User: The target is a bacterial maltose/galactoside acetyltransferase domain-containing protein, rich in aromatic and aliphatic side chains. How can a small binder cover such greasy groups while satisfying the backbone's hydrogen bonds and nearby charges?

Target sequence: MLRTLLLYLIYWKEKFRLYKQVSFNGFTVVYAFRKSRICWGRNIVINSHSLSNLAGMHQRTILVARDGGKIRLGDNVSVSGTTIYALESVEIGDNTQIGVNTIIMDNDFHPLNITARRMNDRNAIRRKPVRIGNDCFIGMNVIICKGTVLGDRCIVGAGSVVCGVYPDDSVIIGNPAIRKR

Starting 66-residue minibinder: DEEEEEEFEEILEEVAELFAKGELSAAIISFGGNVYFFTNDLEDFAEYMDISKEEAKELFRKVFLN

Predicted starting complex, target first:
């Protein structure tokens, strides 16, 4: 087993294409667990330092793909103090902007069944893919629940809790979130 | 700052532990103006960095041998 053989890398930021594809502004954590993957588009901005986005950011960006889950960030996506925790699939389309302190999870993090939760049974965690289309604007302090599908050019109001499927050009506000048009 | 440096050191220990358990395939940590990429799979590294496998091997060979 060679798990510890390749743990460190030379950071030559001008030489690595991922670094050219992604601007990391501040202390950021990205984990891809076994059989999981994070796929990056171009010109991605990840804000984690509290002053890298002046809209009142209070947490670093954390991206986690686990249990064979996949995160895909399209071209020109920006996130600020955003948590994406994927056990199945989270896809964010091109040119979508995610507001500060937003949380996106395609799962319940823990089983809802009491016995399974006590046993830490990860296979009992309910999960359903999340897809956010192109050219969306997701406001600050939004929660995107498992199974959410947003079409292209959607706007999600600040503080919304979004669960469901919404067509292109939707304006979605509230907790629970309701399409306003 | 000093709290973030302590947290960074704790995260490095966690990354090491998770790799030792066979749980992580990759980690990216951005800290102090640097980007640290951790992996035990050169094909994944090459793909993440959009470089050839031979380029990836050369980078890891330099780190491993020094």
């Amino acid at each position: 087993m060679l798990r510890t053989l390749l743990l460190y890398l030379i950071y030559w930021k001008e030489k690595f294409r991922l670094y050219k594809q992604v601007s990391f502004n501040g202390f950021t954590v990205v984990y891809a667990f076994r059989k999981s993957r994070i796929c990056w588009g171009r010109n991605i901005v990840i804000n984690s330092h509290s002053l890298s986005n002046l809209a009142g950011m209070h947490q670093r960006t954390i991206l986690v793909a686990r249990d064979g889950g996949k995160i895909r960030l399209g071209d020109n996506v920006s996130v600020s103090g955003t948590t994406i925790y994927a056990l199945e699939s989270v896809e964010i389309g091109d040119n979508t902007q995610i507001g500060v302190n937003t949380i996106i999870m395609d799962n319940d993090f823990h089983p809802l069944n009491i016995t399974a939760r006590r046993m830490n049974d990860r296979n009992a965690i309910r999960r359903k893919p999340v897809r956010i289309g192109n050219d969306c604007f997701i406001g600050m302090n939004v929660i995107i629940c498992k199974g959410t599908v947003l079409g292209d050019r959607c706007i999600v109001g600040a503080g919304s809790v979004v669960c469901g499927v919404y067509p292109d050009d939707s304006v979605i506000i509230g907790n629970p979130a309701i399409r306003k048009r | 700052d000093e709290e973030e440096e302590e947290e960074f050191e704790e995260i490095l220990e966690e990354v090491a532990e998770l790799f030792a358990k066979g749980e992580l395939s990759a980690a990216i940590i951005s800290f102090g103006g640097n980007v640290y990429f951790f992996t035990n799979d050169l094909e994944d590294f090459a793909e993440y960095m959009d470089i050839s496998k031979e380029e990836a091997k050369e980078l890891f060979r330099k780190v491993f041998l020094n």

Reply: The binder lays its first strand along the target's strand at Thr28 to Ala32, while its first helix covers target Phe27, Tyr31 and Phe33. All structures and binding outcomes here are computational estimates, and none has been measured. Each design is compared with the template, the best design so far.

User: What does isoleucine in place of Leu59 do, in the binder's third helix?

Reply: It scores about level with the template, which stays. Leucine rests against target Phe16, whereas isoleucine meets Trp12, and binder Met49 leaves target Leu18. Swapping one aromatic partner for another apparently gains nothing.

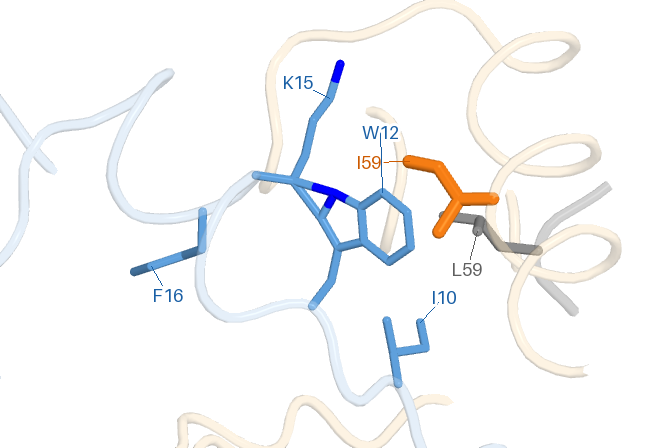
Isoleucine in place of Leu59 near target Trp12 and Phe16, with the old side chain gray, the new one orange and target residues blue. The close-ups each come from a single predicted structure, whose polar contacts are dashed; the discussion ignores those that don't recur across predictions.

User: And tryptophan in place of Gly22, in the loop before the first strand?

Reply: This scores far below the template. Glycine only grazes target Arg34, and the variant has no reliable predicted placement. The loop may need glycine's flexibility or lack room for a bulky ring.

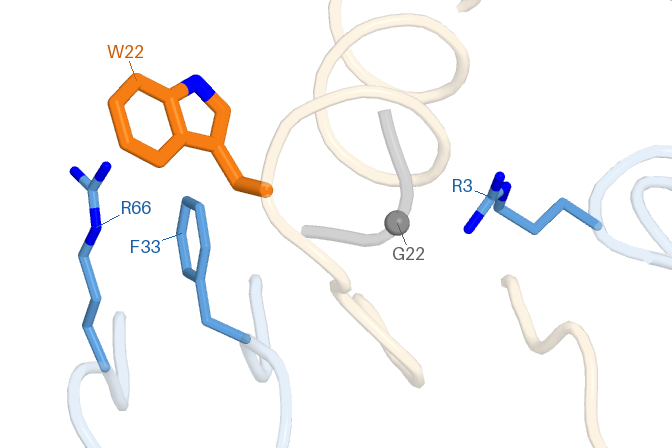
Tryptophan in place of Gly22, overlaid on the earlier pose near target Arg3, Phe33 and Arg66.

User: What about valine in place of Ala26 with glutamate in place of Phe64?

Reply: The pair outperforms in silico and becomes the template. Valine, a good strand former, keeps alanine's backbone hydrogen bond to target Ala32. In the third helix, Phe64 has no consistent partner, while glutamate lies against target Thr4 and Leu6, and neighboring binder Leu65 gains target Leu5. Either substitution could be responsible.

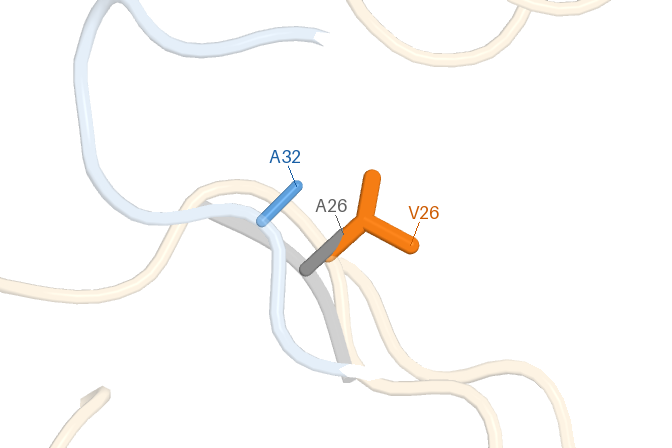
Valine in place of Ala26, beside target Ala32.

User: How about isoleucine in place of Phe19 and glutamate in place of Phe38?

Reply: Together they are computed to be unfavorable. Position 19, in the first helix, loses target Leu7, and position 38, in the second strand, trades target Leu9 for Leu6. Binder Glu14 also lets go of target Tyr31. Removing two rings and putting a charge among leucines plausibly suits this oily stretch poorly.

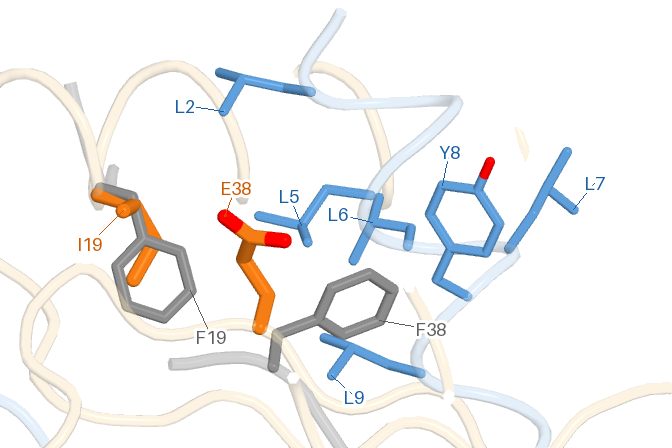
Glutamate in place of Phe38 and isoleucine in place of Phe19, near target Leu6, Leu7 and Leu9.

User: Suppose there is glutamate in place of both Asn34 and Leu42?

Reply: The prediction hardly moves, so neither is kept. In the second strand, Glu34 forms a salt bridge with target Lys13, which asparagine merely brushes. In the second helix, Glu42 gives up leucine's contact with target Tyr8. The gain and loss may cancel.

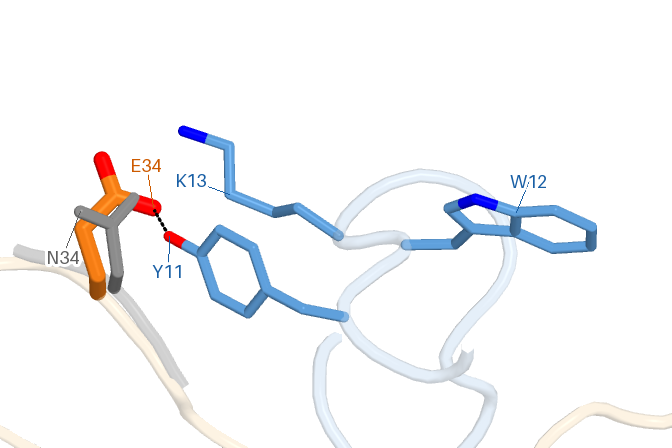
Glutamate in place of Asn34, near target Tyr11, Trp12 and Lys13.

User: What happens with phenylalanine in place of Glu14 and valine in place of Leu24?

Reply: The design underperforms badly in silico, with no trustworthy pose. In the template, Glu14 on the first helix hydrogen-bonds to target Tyr31, and Leu24 in the loop touches both Tyr31 and Phe33. Phenylalanine cannot make that bond and valine has less reach, though their effects cannot be separated.

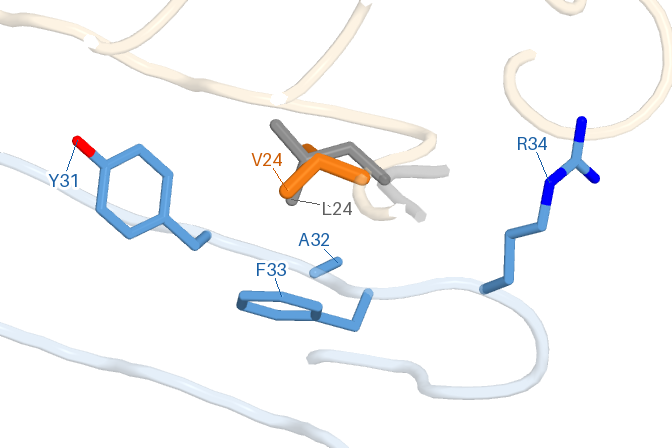
Valine in place of Leu24, near target Tyr31 and Phe33.

User: And isoleucine in place of Leu18, in the first helix?

Reply: It scores below the template. Both isomers contact target Tyr31 and Phe33, but binder Glu14 loses Tyr31, and binder Asp44 loses its salt bridge to target Arg37. Branching next to the backbone may change how the helix sits.

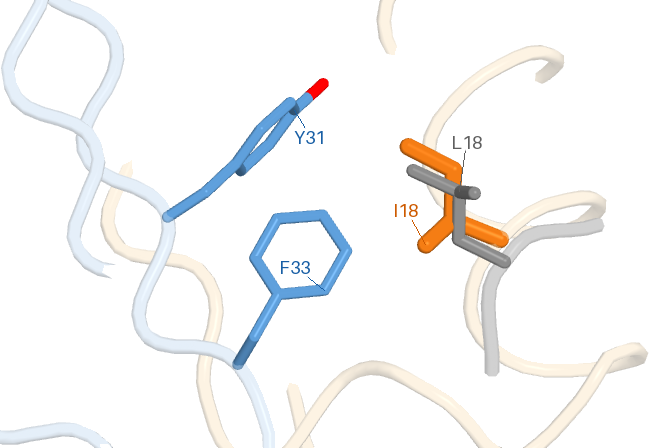
Isoleucine in place of Leu18, beside target Tyr31 and Phe33.

User: What does leucine in place of Phe45 do, in the second helix?

Reply: This is computed to be favorable and gives a new template. Phenylalanine has no stable contact here, whereas leucine settles against target Ile10, and binder Ile28 picks up target Trp40. The smaller, flexible side chain seems a better fit.

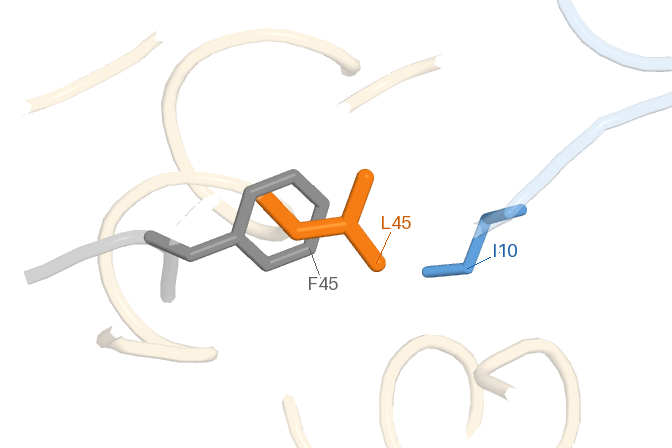
Leucine in place of Phe45, beside target Ile10.

User: How does leucine in place of Val15 fare, in the first helix?

Reply: It underperforms in silico. Leucine touches target Tyr31 as valine does, but binder Glu14 loses both its hydrogen bond and its packing with that ring. The extra carbon may crowd the arrangement.

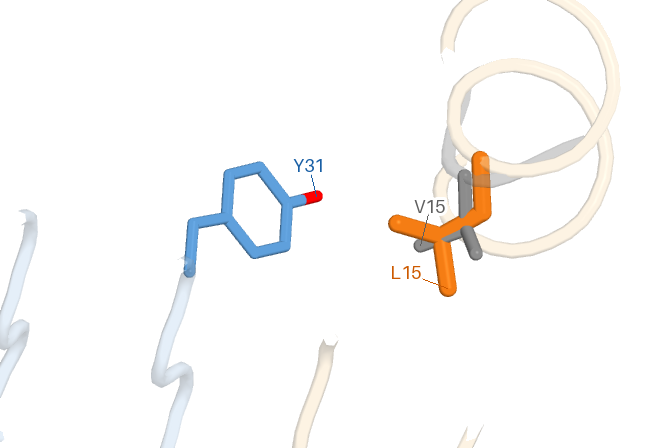
Leucine in place of Val15, beside target Tyr31.

User: What about phenylalanine in place of Tyr36 and tryptophan in place of Phe37, in the second strand?

Reply: The pair scores below the template. Position 36 still touches target Leu9 and Tyr11. Tryptophan keeps the backbone bond to target Ile10 and adds packing against Ile10, Trp12 and Tyr19. These contacts do not explain the decline.

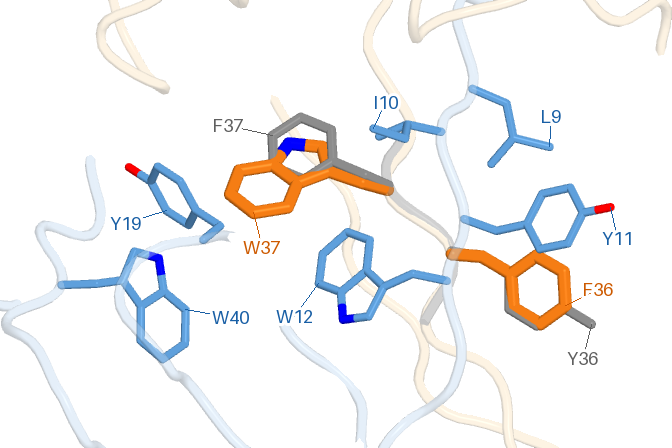
Tryptophan in place of Phe37 and phenylalanine in place of Tyr36, near target Leu9, Ile10, Tyr11, Trp12 and Tyr19.

User: And glutamate in place of Ser25, in the first strand?

Reply: It is computed to be roughly neutral and is not carried forward. The backbone bond to target Ala32 holds. Glutamate exchanges serine's hydrogen bond to the target Phe33 backbone for one to the Lys35 backbone, and leans on Arg34. Binder Phe37 loses its bond to target Ile10, perhaps offsetting any gain.

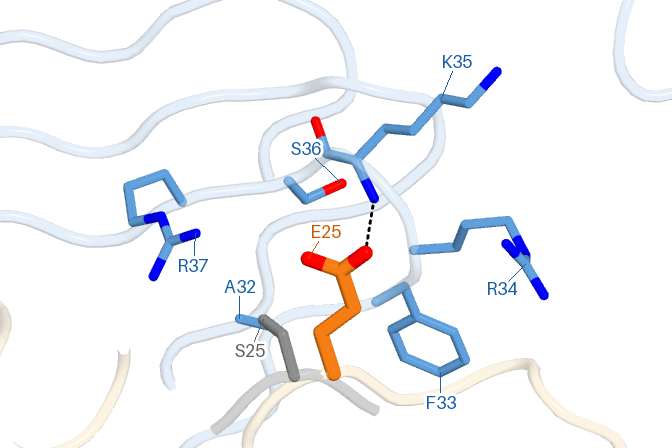
Glutamate in place of Ser25, near target Ala32, Phe33, Arg34 and Lys35.

User: Further along that strand, what about threonine in place of Ser30?

Reply: The two score about the same, and serine stays. Threonine preserves the contact with target Phe24 and the bonds to the Gly26 and Thr28 backbone, adding hydrogen bonds to Thr28. Either small hydroxyl side chain seems to serve.

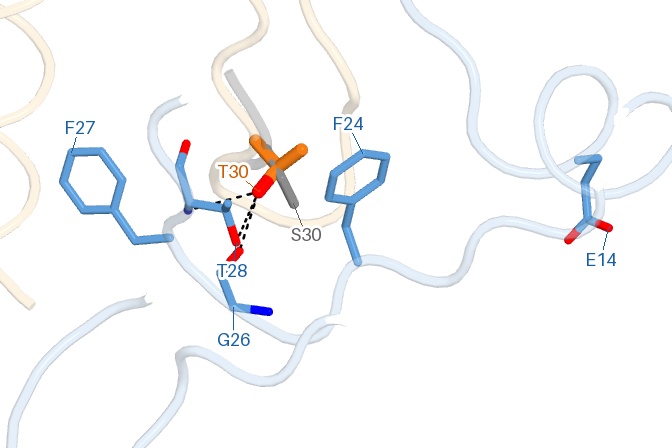
Threonine in place of Ser30, near target Phe24, Gly26 and Thr28.

User: What does leucine in place of Val63 do, in the third helix?

Reply: It scores above the template and replaces it. Valine bonds through its backbone to target Leu7 and rests on Leu9, while leucine only skims Leu7, Leu9 and Ile10. However, the pose shifts, and binder Tyr48 gains packing on target Phe16 and Leu18 plus a backbone bond to Arg17. The benefit probably comes from that rearrangement.

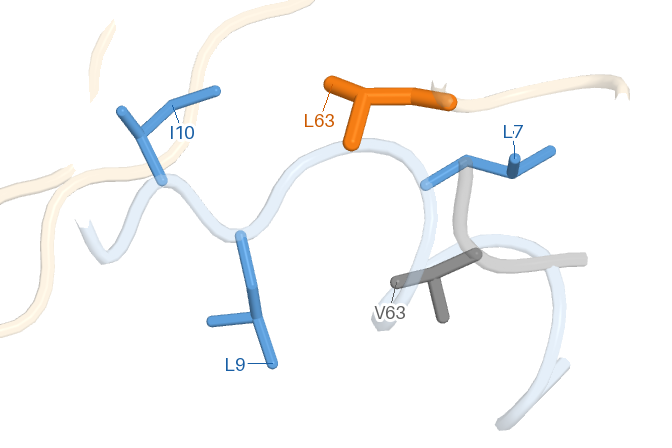
Leucine in place of Val63 near target Leu7, Leu9 and Ile10, with the old binder overlaid on the new pose.

User: How about leucine in place of Phe19 with phenylalanine in place of Leu45?

Reply: The combination is computed to be unfavorable. Position 19 loses target Tyr8, and position 45 moves from target Ile10 to Trp12. Binder Tyr48 also loses target Phe16 and Arg17. This fits the earlier results at both positions, without isolating either substitution.

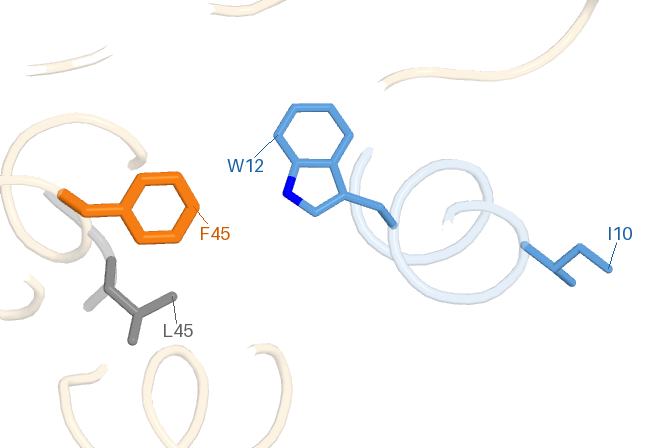
Phenylalanine in place of Leu45, near target Ile10 and Trp12.

User: And leucine in place of Ser25 with alanine in place of Ser30?

Reply: This design underperforms in silico. Both positions keep their backbone pairing, but alanine lacks the hydroxyl that bonds to target Gly26. The pose shifts, and binder Tyr48 again loses target Phe16 and Arg17. The missing hydroxyl may matter, though Leu25 could also be responsible.

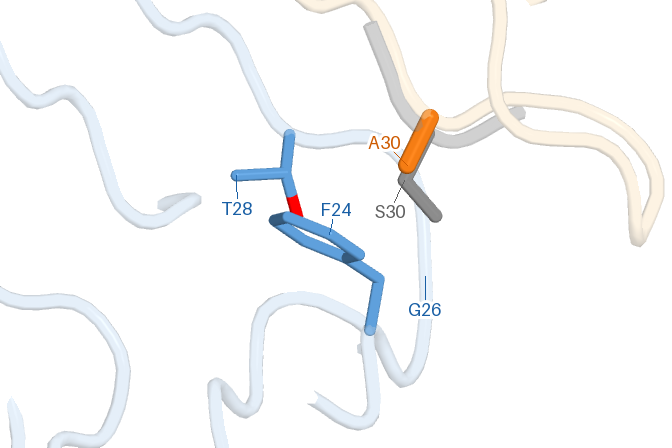
Alanine in place of Ser30, near target Phe24, Gly26 and Thr28.

User: Which design is best overall?

Reply: It is the one carrying Val26, Leu45, Leu63 and Glu64. It scores far above the start, with a confidently predicted interface.

Final sequence: DEEEEEEFEEILEEVAELFAKGELSVAIISFGGNVYFFTNDLEDLAEYMDISKEEAKELFRKLELN

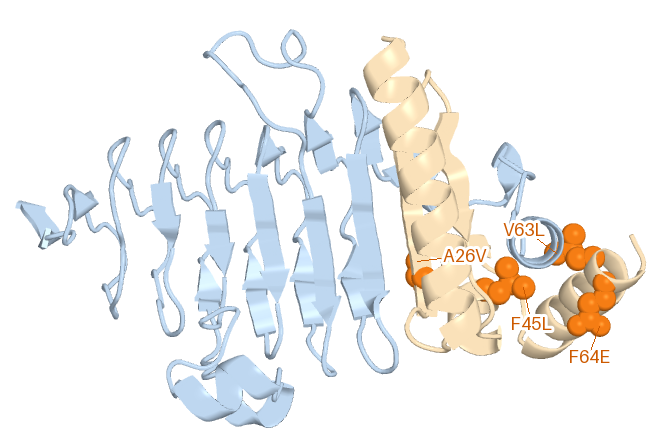
The final complex, with the target pale blue, the binder pale orange and side chains that differ from the start as orange spheres.

User: So what does this target want from a binder?

Reply: The predictions favor a strand, binder positions 25 to 30, paired with target Thr28, Val30 and Ala32, with a small hydroxyl side chain at 30. Binder Phe8, Ile11, Ile29 and Phe31 cover target Phe27, and binder Glu7 pairs with target Arg60. Around target Tyr31 and Phe33, they favor a hydrogen-bonding Glu14 and closely fitted aliphatic groups: Val15, Leu18 and Leu24.

Along the target's oily N-terminal stretch, they favor rings at binder 19 and 38, leucine at 45 against target Ile10, and leucine at 63, which accompanies binder Tyr48 settling against target Phe16 to Leu18. They disfavor bulk at Gly22 and substitutions that break the Glu14 bond to target Tyr31, and extra contacts alone do not ensure better predicted binding.